# Antibody side chains at a helical surface of an ABM domain-containing protein

A surface that mixes charged and nonpolar side chains poses an awkward chemical problem: a binder must cover the nonpolar groups without stranding the charges away from water or pressing like charges together. The target here, an ABM domain-containing protein, presented such a site, largely helical, with methionine, leucine and isoleucine among glutamates and lysines.

Target sequence: MYLIRRTYKTKPYEAVNVAKLVKEQADMYTSIGHRSECRVYYNNGTNPGDLNRVYLEWTAEVFDNPSRDGNEIPKEIMELGAKYRPLLDTENGASNWIEFWTILD

The binder was an antibody Fv, comprising the variable domains of a heavy chain (HC) and a light chain (LC).

Starting sequences: VH: QLQLQESGPGLVKPSETLTLTCTVSGGSVSSSGYAWVWIRQPPGKGLEWIGHITSSEITNYNPSLKSRVTVSVDTSKNQFSLKLNSVAATDTALYYCARMHYTSKGTGIDIWGQGTLVTVSS VL: QSALTQPASVSGSPGQSITISCTGTSSDIGAYDNVSWYQQHPGKAPELMIYKVSNRPSGVSDRFSGSKSGNTASLTISGLQAEDEADYYCSSYDTNFYVVFGGGTKLTVL

Backbone model:
Amino acid sequence: MYLIRRTYKTKPYEAVNVAKLVKEQADMYTSIGHRSECRVYYNNGTNPGDLNRVYLEWTAEVFDNPSRDGNEIPKEIMELGAKYRPLLDTENGASNWIEFWTILD
Amino acid sequence: QLQLQESGPGLVKPSETLTLTCTVSGGSVSSSGYAWVWIRQPPGKGLEWIGHITSSEITNYNPSLKSRVTVSVDTSKNQFSLKLNSVAATDTALYYCARMHYTSKGTGIDIWGQGTLVTVSS
Amino acid sequence: QSALTQPASVSGSPGQSITISCTGTSSDIGAYDNVSWYQQHPGKAPELMIYKVSNRPSGVSDRFSGSKSGNTASLTISGLQAEDEADYYCSSYDTNFYVVFGGGTKLTVL
Repeated sequence: MYLIRRTYKTKPYEAVNVAKLVKEQADMYTSIGHRSECRVYYNNGTNPGDLNRVYLEWTAEVFDNPSRDGNEIPKEIMELGAKYRPLLDTENGASNWIEFWTILD
Repeated sequence: QLQLQESGPGLVKPSETLTLTCTVSGGSVSSSGYAWVWIRQPPGKGLEWIGHITSSEITNYNPSLKSRVTVSVDTSKNQFSLKLNSVAATDTALYYCARMHYTSKGTGIDIWGQGTLVTVSS
Repeated sequence: QSALTQPASVSGSPGQSITISCTGTSSDIGAYDNVSWYQQHPGKAPELMIYKVSNRPSGVSDRFSGSKSGNTASLTISGLQAEDEADYYCSSYDTNFYVVFGGGTKLTVL
């Protein structure tokens, strides 16, 4: 069992706005049966730790490639991406990334 | 418990604009994981999707109606609305507002209004 | 996008099982697991009976079951009862997230 996490680095004060759009996008994707239930978190503060982060998480039995859903991406999913992309922090490296975590029994 | 109530005119003249409003009670139009949907049913005929709007105001419309239709939300009144321009006799139908879930539980239209009959006639 | 294809009518006797088919394409039923089924009694709004191919909402009898194979979805009603007499509609998203309905099936209980 793996925990899969995508992290989004946001501009200051945009984490809540990005989180809402990412959640809507993830819910659309899971509603059509291609992915297990997702959870979305954003931090409102941390001490220490990284501010301006949104996390999208789900579980899978195998390493799954989310882009393997075929060649068509629904218009609404692309429109949501276009809404939050300008809110991401693109300075100093990647604005988002994916991690694969092993869940211990 | 969430309820939907359609309101608007029952009679509209050809070439005019039909405006219908759906009032949401027992819930919020801003809730994530839902879309707010307009569906119509001509007398004695099947169901036809008109369009819908999400809490982030993403819209999608039936391509056969897209040039004439607008769906909008008013969060201050907890309502969503349908505008259908340039109506003709073929737009005579029972109009439903509805809620569609698209969460991890899947996609389905789980809450329907009672429907309001709109007749297009001179 | 074309409407989903359903038989115009089906009939059965009380206690029998019946199946209503819903045929689409690889761009709707064949693309996603998002088929839903609605029951509509005369003069009433439709009611959701099945979503995500085979899931029943709370309060829907387990006599109602759904399945899918390729581009065809099926609604099965076991232990048919008089109150099951109604119109039944299938629905799916397509790959543009358009909502597509079937033409409807009138179920008659003899």

Numbering is sequential along each chain and follows no antibody scheme. All structures, and the effect of every mutation, were inferred by computational prediction rather than measured. Each design was made from and compared with the baseline, the best design up to that point.

## HC T103S

For the HC T103S variant, the predicted affinity held roughly steady. HC Thr103, in CDR-H3, had only grazed target Asp27, Thr30 and Ser31, and serine stayed in light contact with Asp27 and Ser31. The threonine methyl group apparently contributed little, and the baseline was kept.

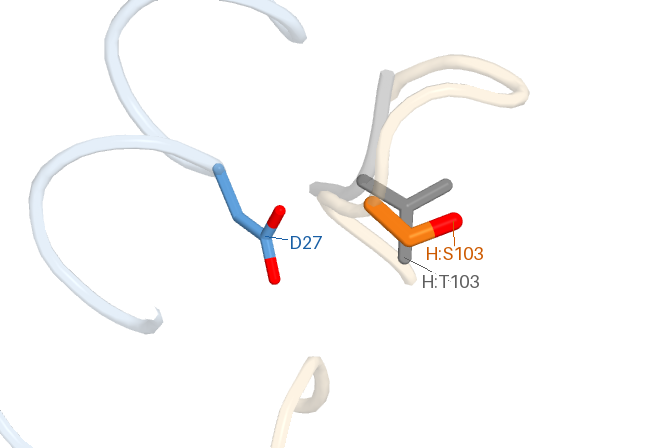
HC T103S beside target Asp27, with the old side chain in gray, the new one in orange and the target in blue. These views use one predicted model apiece and draw its polar contacts as dashes; the text goes by what most predictions agree on, which may be fewer bonds.

## HC S55D

Compared with the baseline, the design carrying HC S55D showed a predicted loss of affinity. HC Ser55, in CDR-H2, had hydrogen-bonded to target Glu24, whereas the variant could not be placed reliably. Repulsion between neighbouring carboxylates was a plausible cause, and serine was retained.

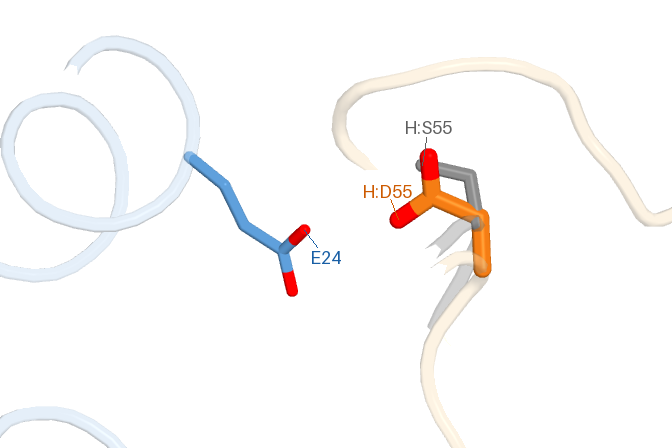
HC S55D with target Glu24.

## HC S56R

HC S56R left the Fv a weaker predicted binder and was set aside. HC Ser56, also in CDR-H2, had formed its own hydrogen bond to target Glu24. The arginine design had no dependable binding geometry, but its charge may have been unwelcome near target Lys20 and Lys83.

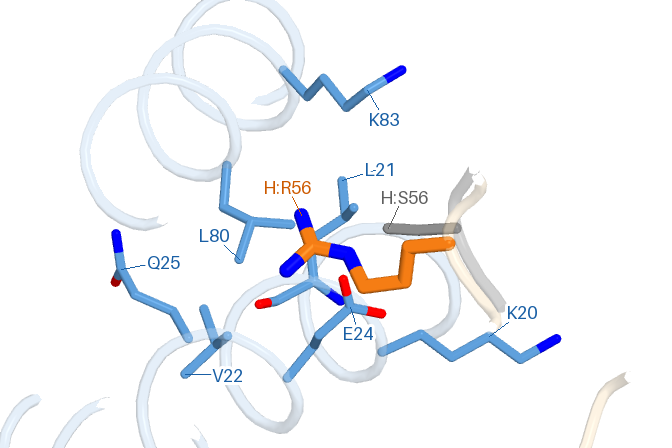
HC S56R laid onto the earlier design's pose, with target residues including Lys20, Leu21, Glu24, Leu80 and Lys83.

## LC N34A

Next to the baseline, the LC N34A variant was predicted to bind far better. LC Asn34, in CDR-L1, had only brushed target Ser31 and Ile32, whereas alanine rested against Ile32. Elsewhere, HC Thr59 gained a hydrogen bond to target Lys75, HC Tyr102 gained one to target Glu24, and the backbones of HC Thr107 and target Ser31 paired. HC Ser55 lost its bond to target Glu24.

Replacing a polar amide with a small methyl group probably suited the nonpolar isoleucine and let the surfaces settle together. This design became the baseline.

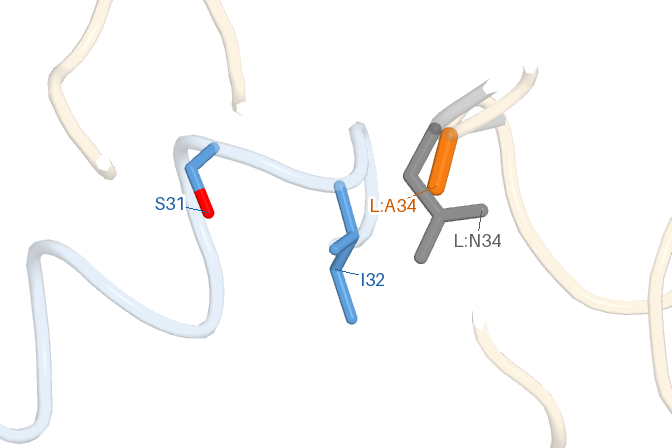
LC N34A with target Ser31 and Ile32.

## HC S104G

For the HC S104G variant, the computed affinity declined. HC Ser104, in CDR-H3, had lain against target Glu37, and glycine made no lasting contact. The recently gained bonds of HC Thr59 and Thr107 disappeared, although HC Ser55 regained target Glu24 and LC Tyr32 met target His34. Glycine may have loosened the loop as well as removing a contact, and serine stayed.

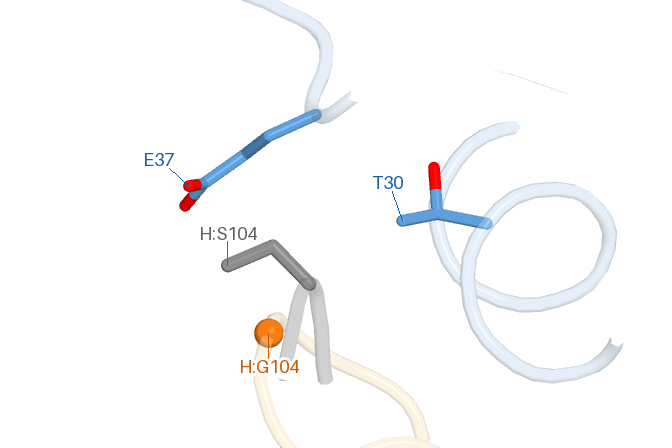
HC S104G with target Thr30 and Glu37.

## HC S56K

Relative to the baseline, the design carrying HC S56K showed a large predicted loss of affinity and was dropped. Lysine replaced a serine hydrogen-bonded to target Glu24, and no reliable arrangement of the complex emerged. Together with the arginine result, this suggested that the nearby target lysines and leucines disfavored a cation, despite the available glutamate.

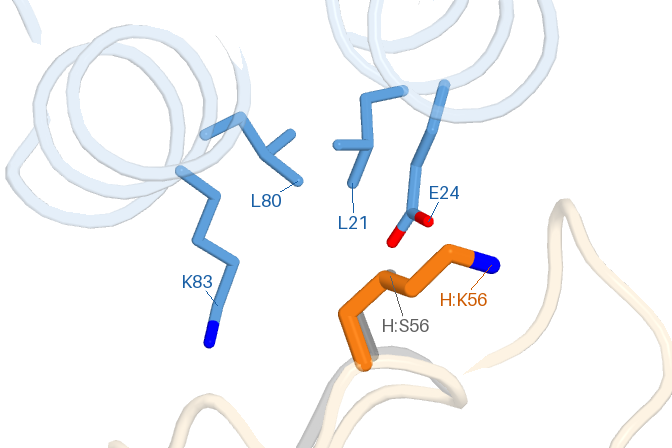
HC S56K with target Leu21, Glu24, Leu80 and Lys83.

## HC T54R

HC T54R made the Fv a stronger predicted binder. In the baseline, HC Thr54 of CDR-H2 only skimmed target Glu24, Met28 and Glu76. Arginine lay along Glu24 and Met28 and formed a salt bridge with Glu76. HC Ser55 and the backbone of HC Ser56 gained hydrogen bonds to target Glu24, and LC Tyr32 met target His34, while the bonds that HC Thr59, Tyr102 and Thr107 had gained with LC N34A were lost.

Arginine plausibly suited this mixed patch because its aliphatic stem could cover methionine while its charged tip reached a carboxylate. The mutation was carried forward with LC N34A.

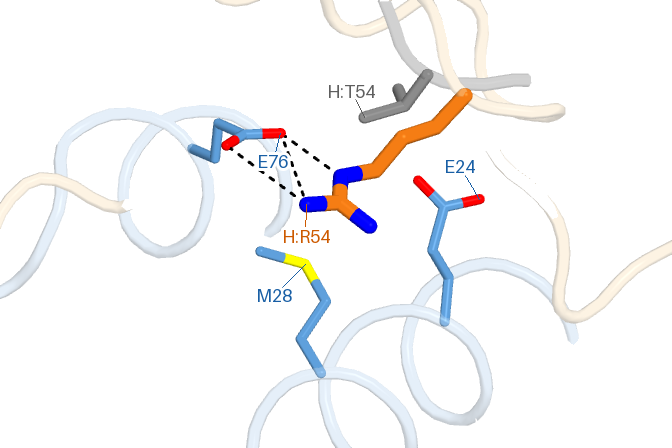
HC T54R with target Glu24, Met28 and Glu76.

## HC S55G

The HC S55G variant was predicted to bind about as well as the baseline. The serine's hydrogen bond to target Glu24 gave way to a glancing contact, and HC Arg54 shifted its packing from target Glu24 to Glu76. The hydroxyl thus seemed dispensable, perhaps because water could serve the glutamate equally well. The baseline was unchanged.

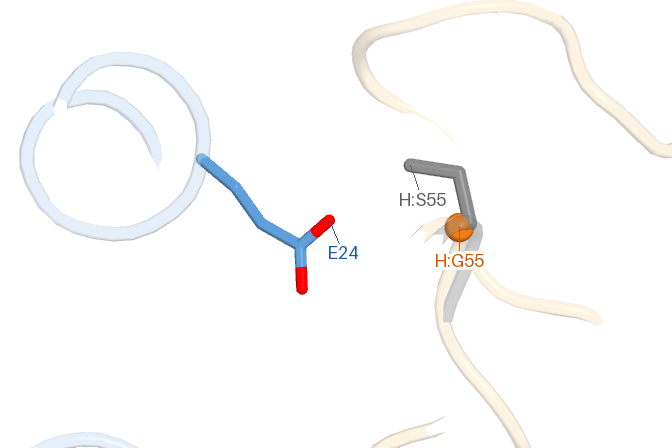
HC S55G with target Glu24.

## LC F97M

For the LC F97M variant, the modelled affinity fell. LC Phe97, in CDR-L3, had nestled against target Met28, Ile32 and Pro74, and methionine reached the same residues. LC Tyr32 lost contact with target His34, while HC Arg54 gained packing against target Glu76. The contacts offered no clear explanation, though a flexible chain may have filled the space less well than a rigid ring. Phenylalanine was kept.

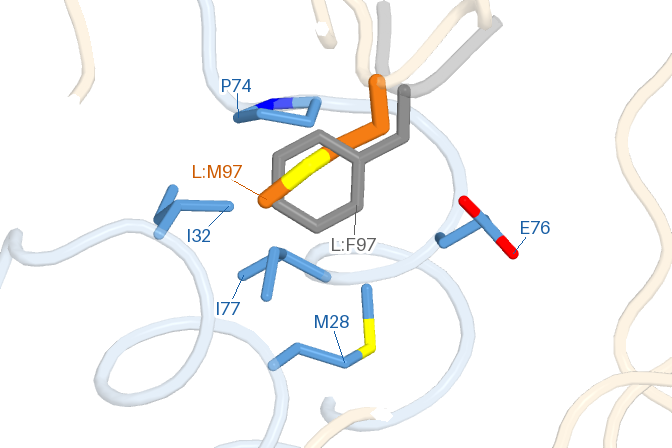
LC F97M with target Met28, Ile32, Pro74, Glu76 and Ile77.

## LC F97Y

Compared with the baseline, the design carrying LC F97Y showed essentially no change in predicted affinity. Tyrosine preserved the ring's contacts with target Met28, Ile32 and Pro74, added Ile77 and hydrogen-bonded to His34. The cost of removing water from the hydroxyl may have offset these additions, and the mutation was not adopted.

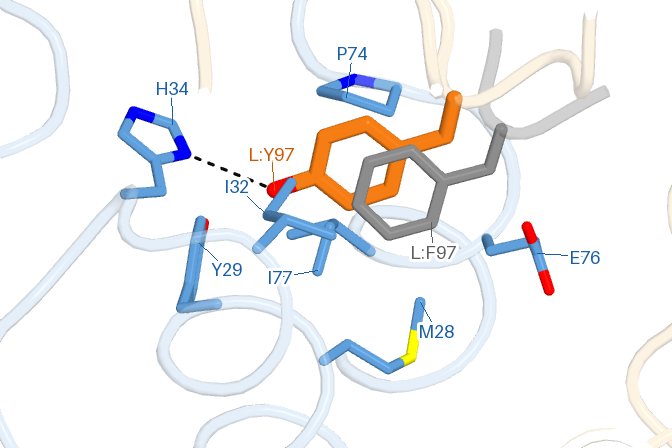
LC F97Y with target residues including Met28, Ile32, His34, Pro74 and Ile77.

## LC D33V

LC D33V left the Fv a much weaker predicted binder. LC Asp33, in CDR-L1, had shared a backbone-to-backbone hydrogen bond with target Ile32, whereas valine merely leaned against that residue. LC Tyr32 also lost target His34, although HC Tyr102 regained its bond to target Glu24. The β-branched valine may have distorted the loop that aligned the backbones. Aspartate remained.

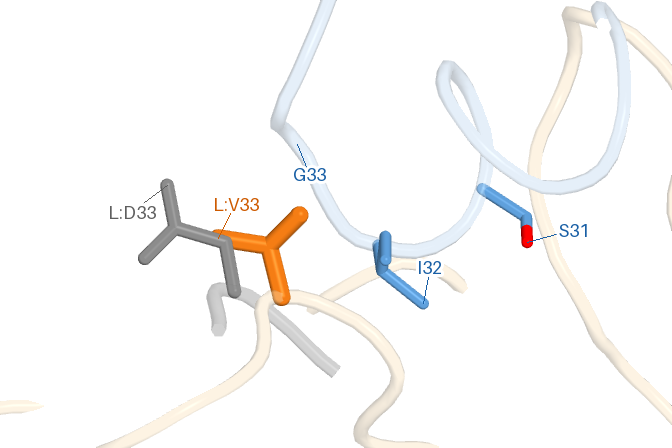
LC D33V with target Ser31, Ile32 and Gly33.

## HC S56F

Next to the baseline, the HC S56F variant was predicted to bind better. HC Ser56 had bonded to target Glu24 through both backbone and side chain; phenylalanine instead spread across target Lys20, Leu21, Glu24, Leu80 and Lys83. Target Glu24 lost its contacts with HC Arg54 and Ser55 but gained a hydrogen bond from HC Tyr102. HC Arg54 added packing against target Glu76, and LC Phe97 reached target Tyr29.

The leucines and the aliphatic stems of the charged residues apparently offered a nonpolar bed for the ring. Charge, more than bulk, was therefore the likelier difficulty for arginine and lysine, although both were tested on earlier baselines. This design became the baseline.

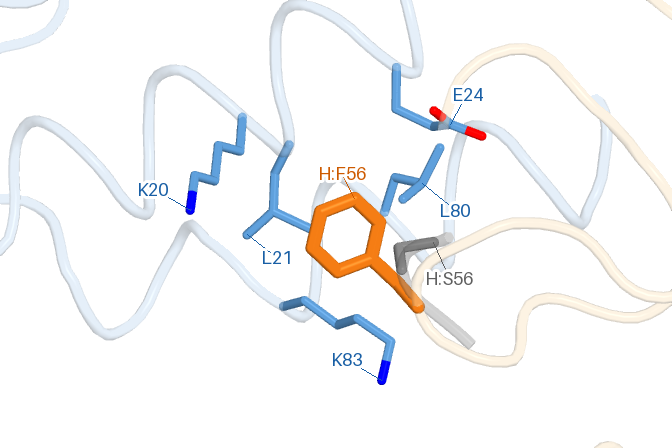
HC S56F with target Lys20, Leu21, Glu24, Leu80 and Lys83.

## LC F97K

For the LC F97K variant, the predicted affinity dropped sharply. LC Phe97 had been in contact with target Met28, Tyr29, Ile32, Pro74, Glu76 and Ile77, but lysine found no stable partner. The binder shifted: LC Ala31 and Tyr32 met target Glu72, and LC Ala31 made a backbone hydrogen bond to target His34, while HC His52 and Ile58 lost target Glu76 and HC Phe56 lost target Leu80. Burying a charge in this mostly nonpolar patch was probably too costly, and the design was discarded.

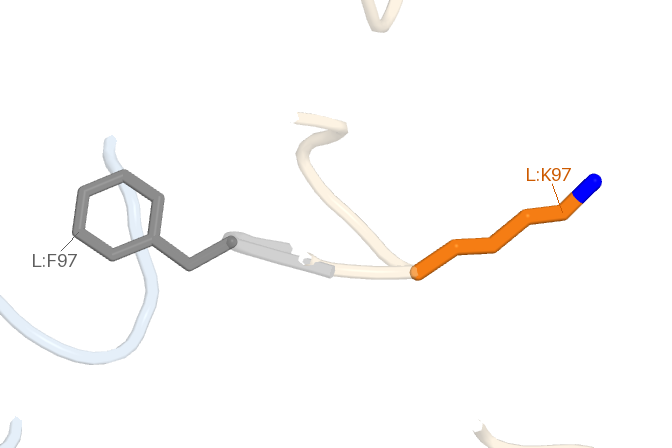
LC F97K with the old binder laid onto the new pose and no target residue close enough to be drawn.

## HC G106V

Against the baseline, the design carrying HC G106V showed a large loss of computed affinity. HC Gly106, in CDR-H3, had just reached target Ser31, and valine held no persistent contact. LC Lys52 gained a hydrogen bond to the backbone of target Thr30, but HC Phe56 lost target Leu80 and LC Phe97 lost target Tyr29. The loop may have needed the small size or backbone freedom of glycine, which was retained.

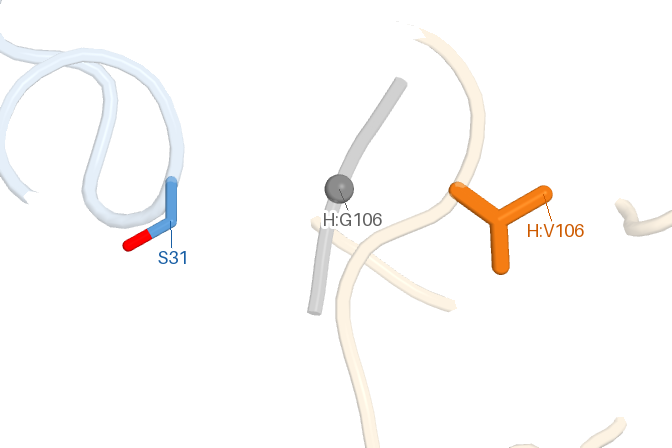
HC G106V with target Ser31.

## HC I58Y

HC I58Y made the Fv a far weaker predicted binder. HC Ile58, in CDR-H2, had fitted against target Glu76, Glu79, Leu80 and Lys83 along a helix, whereas the placement of the tyrosine design was uncertain. The longer ring may not have fitted that space, and the baseline stood.

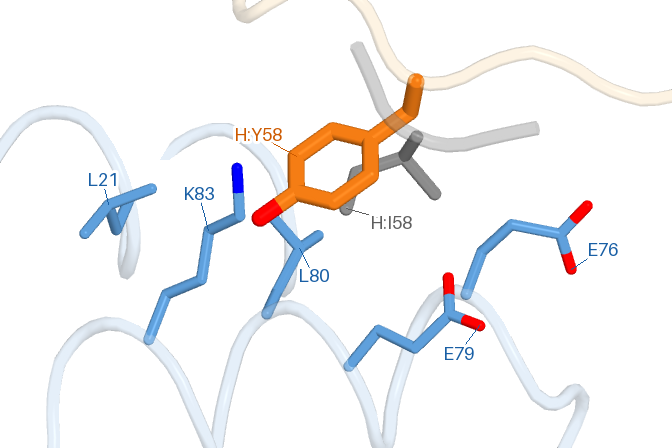
HC I58Y with target Leu21, Glu76, Glu79, Leu80 and Lys83.

## HC R54T

The HC R54T variant, which restored the starting residue, was predicted to bind worse than the baseline. Threonine kept contact with target Met28 but lost the packing and salt bridge with Glu76. Hydrogen bonds from HC Ser55 to target Glu24 and from HC Thr59 to target Lys75 returned without compensating. Arginine's reach thus appeared to matter even with HC Phe56 present, and it was kept.

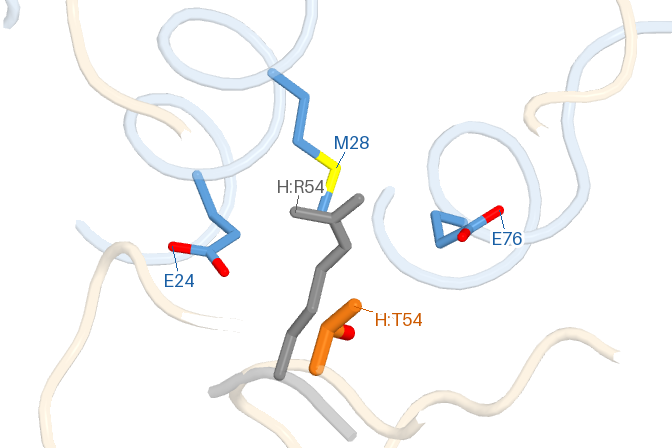
HC R54T with target Glu24, Met28 and Glu76.

## LC N96G

For the LC N96G variant, the expected affinity declined steeply. LC Asn96, in CDR-L3, had made only marginal contact with target Pro74, and glycine sustained none. The adjacent LC Phe97, however, lost target Tyr29 and Ile77, suggesting that asparagine helped to position the ring. The mutation was not carried forward.

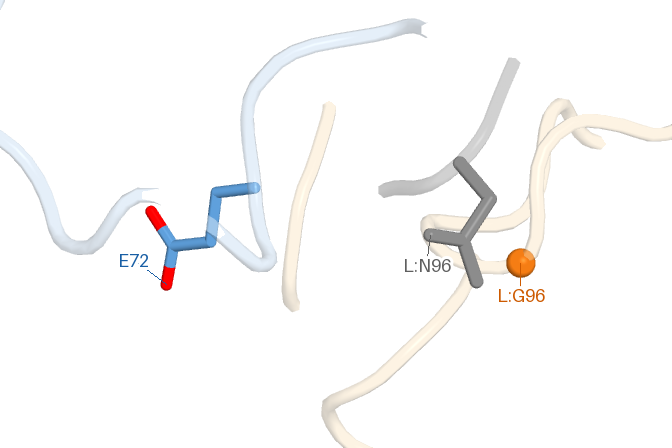
LC N96G with target Glu72.

## HC I58P

Compared with the baseline, the design carrying HC I58P showed a large predicted loss of affinity. Isoleucine had covered target Glu76, Glu79, Leu80 and Lys83, and the proline design yielded no trustworthy complex. Proline offers less reach and constrains the backbone; together with the tyrosine result, this implied a need for isoleucine's shape. The baseline was retained.

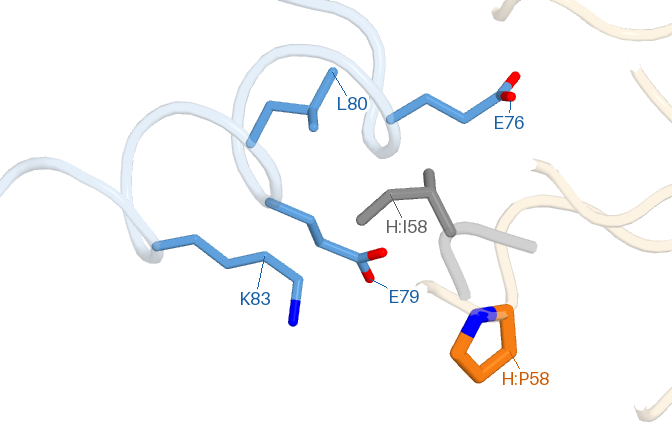
HC I58P laid onto the earlier design's pose, with target Glu76, Glu79, Leu80 and Lys83.

## LC N34A with HC T54R/S56F

The best design of the series combined LC N34A with HC T54R/S56F. It was predicted to bind far better than the starting Fv, and its interface was modelled with confidence.

Final sequences: VH: QLQLQESGPGLVKPSETLTLTCTVSGGSVSSSGYAWVWIRQPPGKGLEWIGHIRSFEITNYNPSLKSRVTVSVDTSKNQFSLKLNSVAATDTALYYCARMHYTSKGTGIDIWGQGTLVTVSS VL: QSALTQPASVSGSPGQSITISCTGTSSDIGAYDAVSWYQQHPGKAPELMIYKVSNRPSGVSDRFSGSKSGNTASLTISGLQAEDEADYYCSSYDTNFYVVFGGGTKLTVL

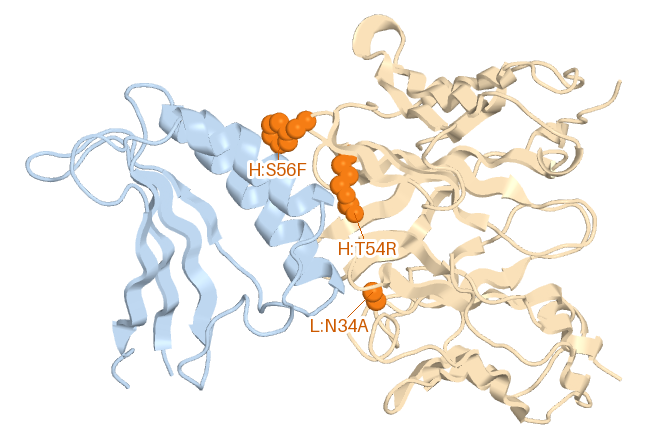
The whole final complex, with the target in pale blue, the binder in pale orange and the side chains that differ from the start as orange spheres.

The predictions favored an interface carried largely by CDR-H2 and the light-chain loops. In CDR-H2, they preferred arginine at HC 54, joining HC His52 and Asn60 around target Glu76; an uncharged aromatic ring at HC 56, over target Leu21 and Leu80; and isoleucine at HC 58. In the light chain, they preferred a small nonpolar residue at LC 34, against target Ile32, and phenylalanine or tyrosine at LC 97, against target Met28, Ile32 and Pro74. They also favored keeping HC Ser104, HC Gly106, LC Asp33 and LC Asn96, possibly for loop shape, while tolerating serine at HC 103 and glycine at HC 55.

The changes to avoid, by the same predictions, were positive charge at HC 56 or LC 97, negative charge at HC 55, loss of the ring at LC 97, and tyrosine or proline at HC 58.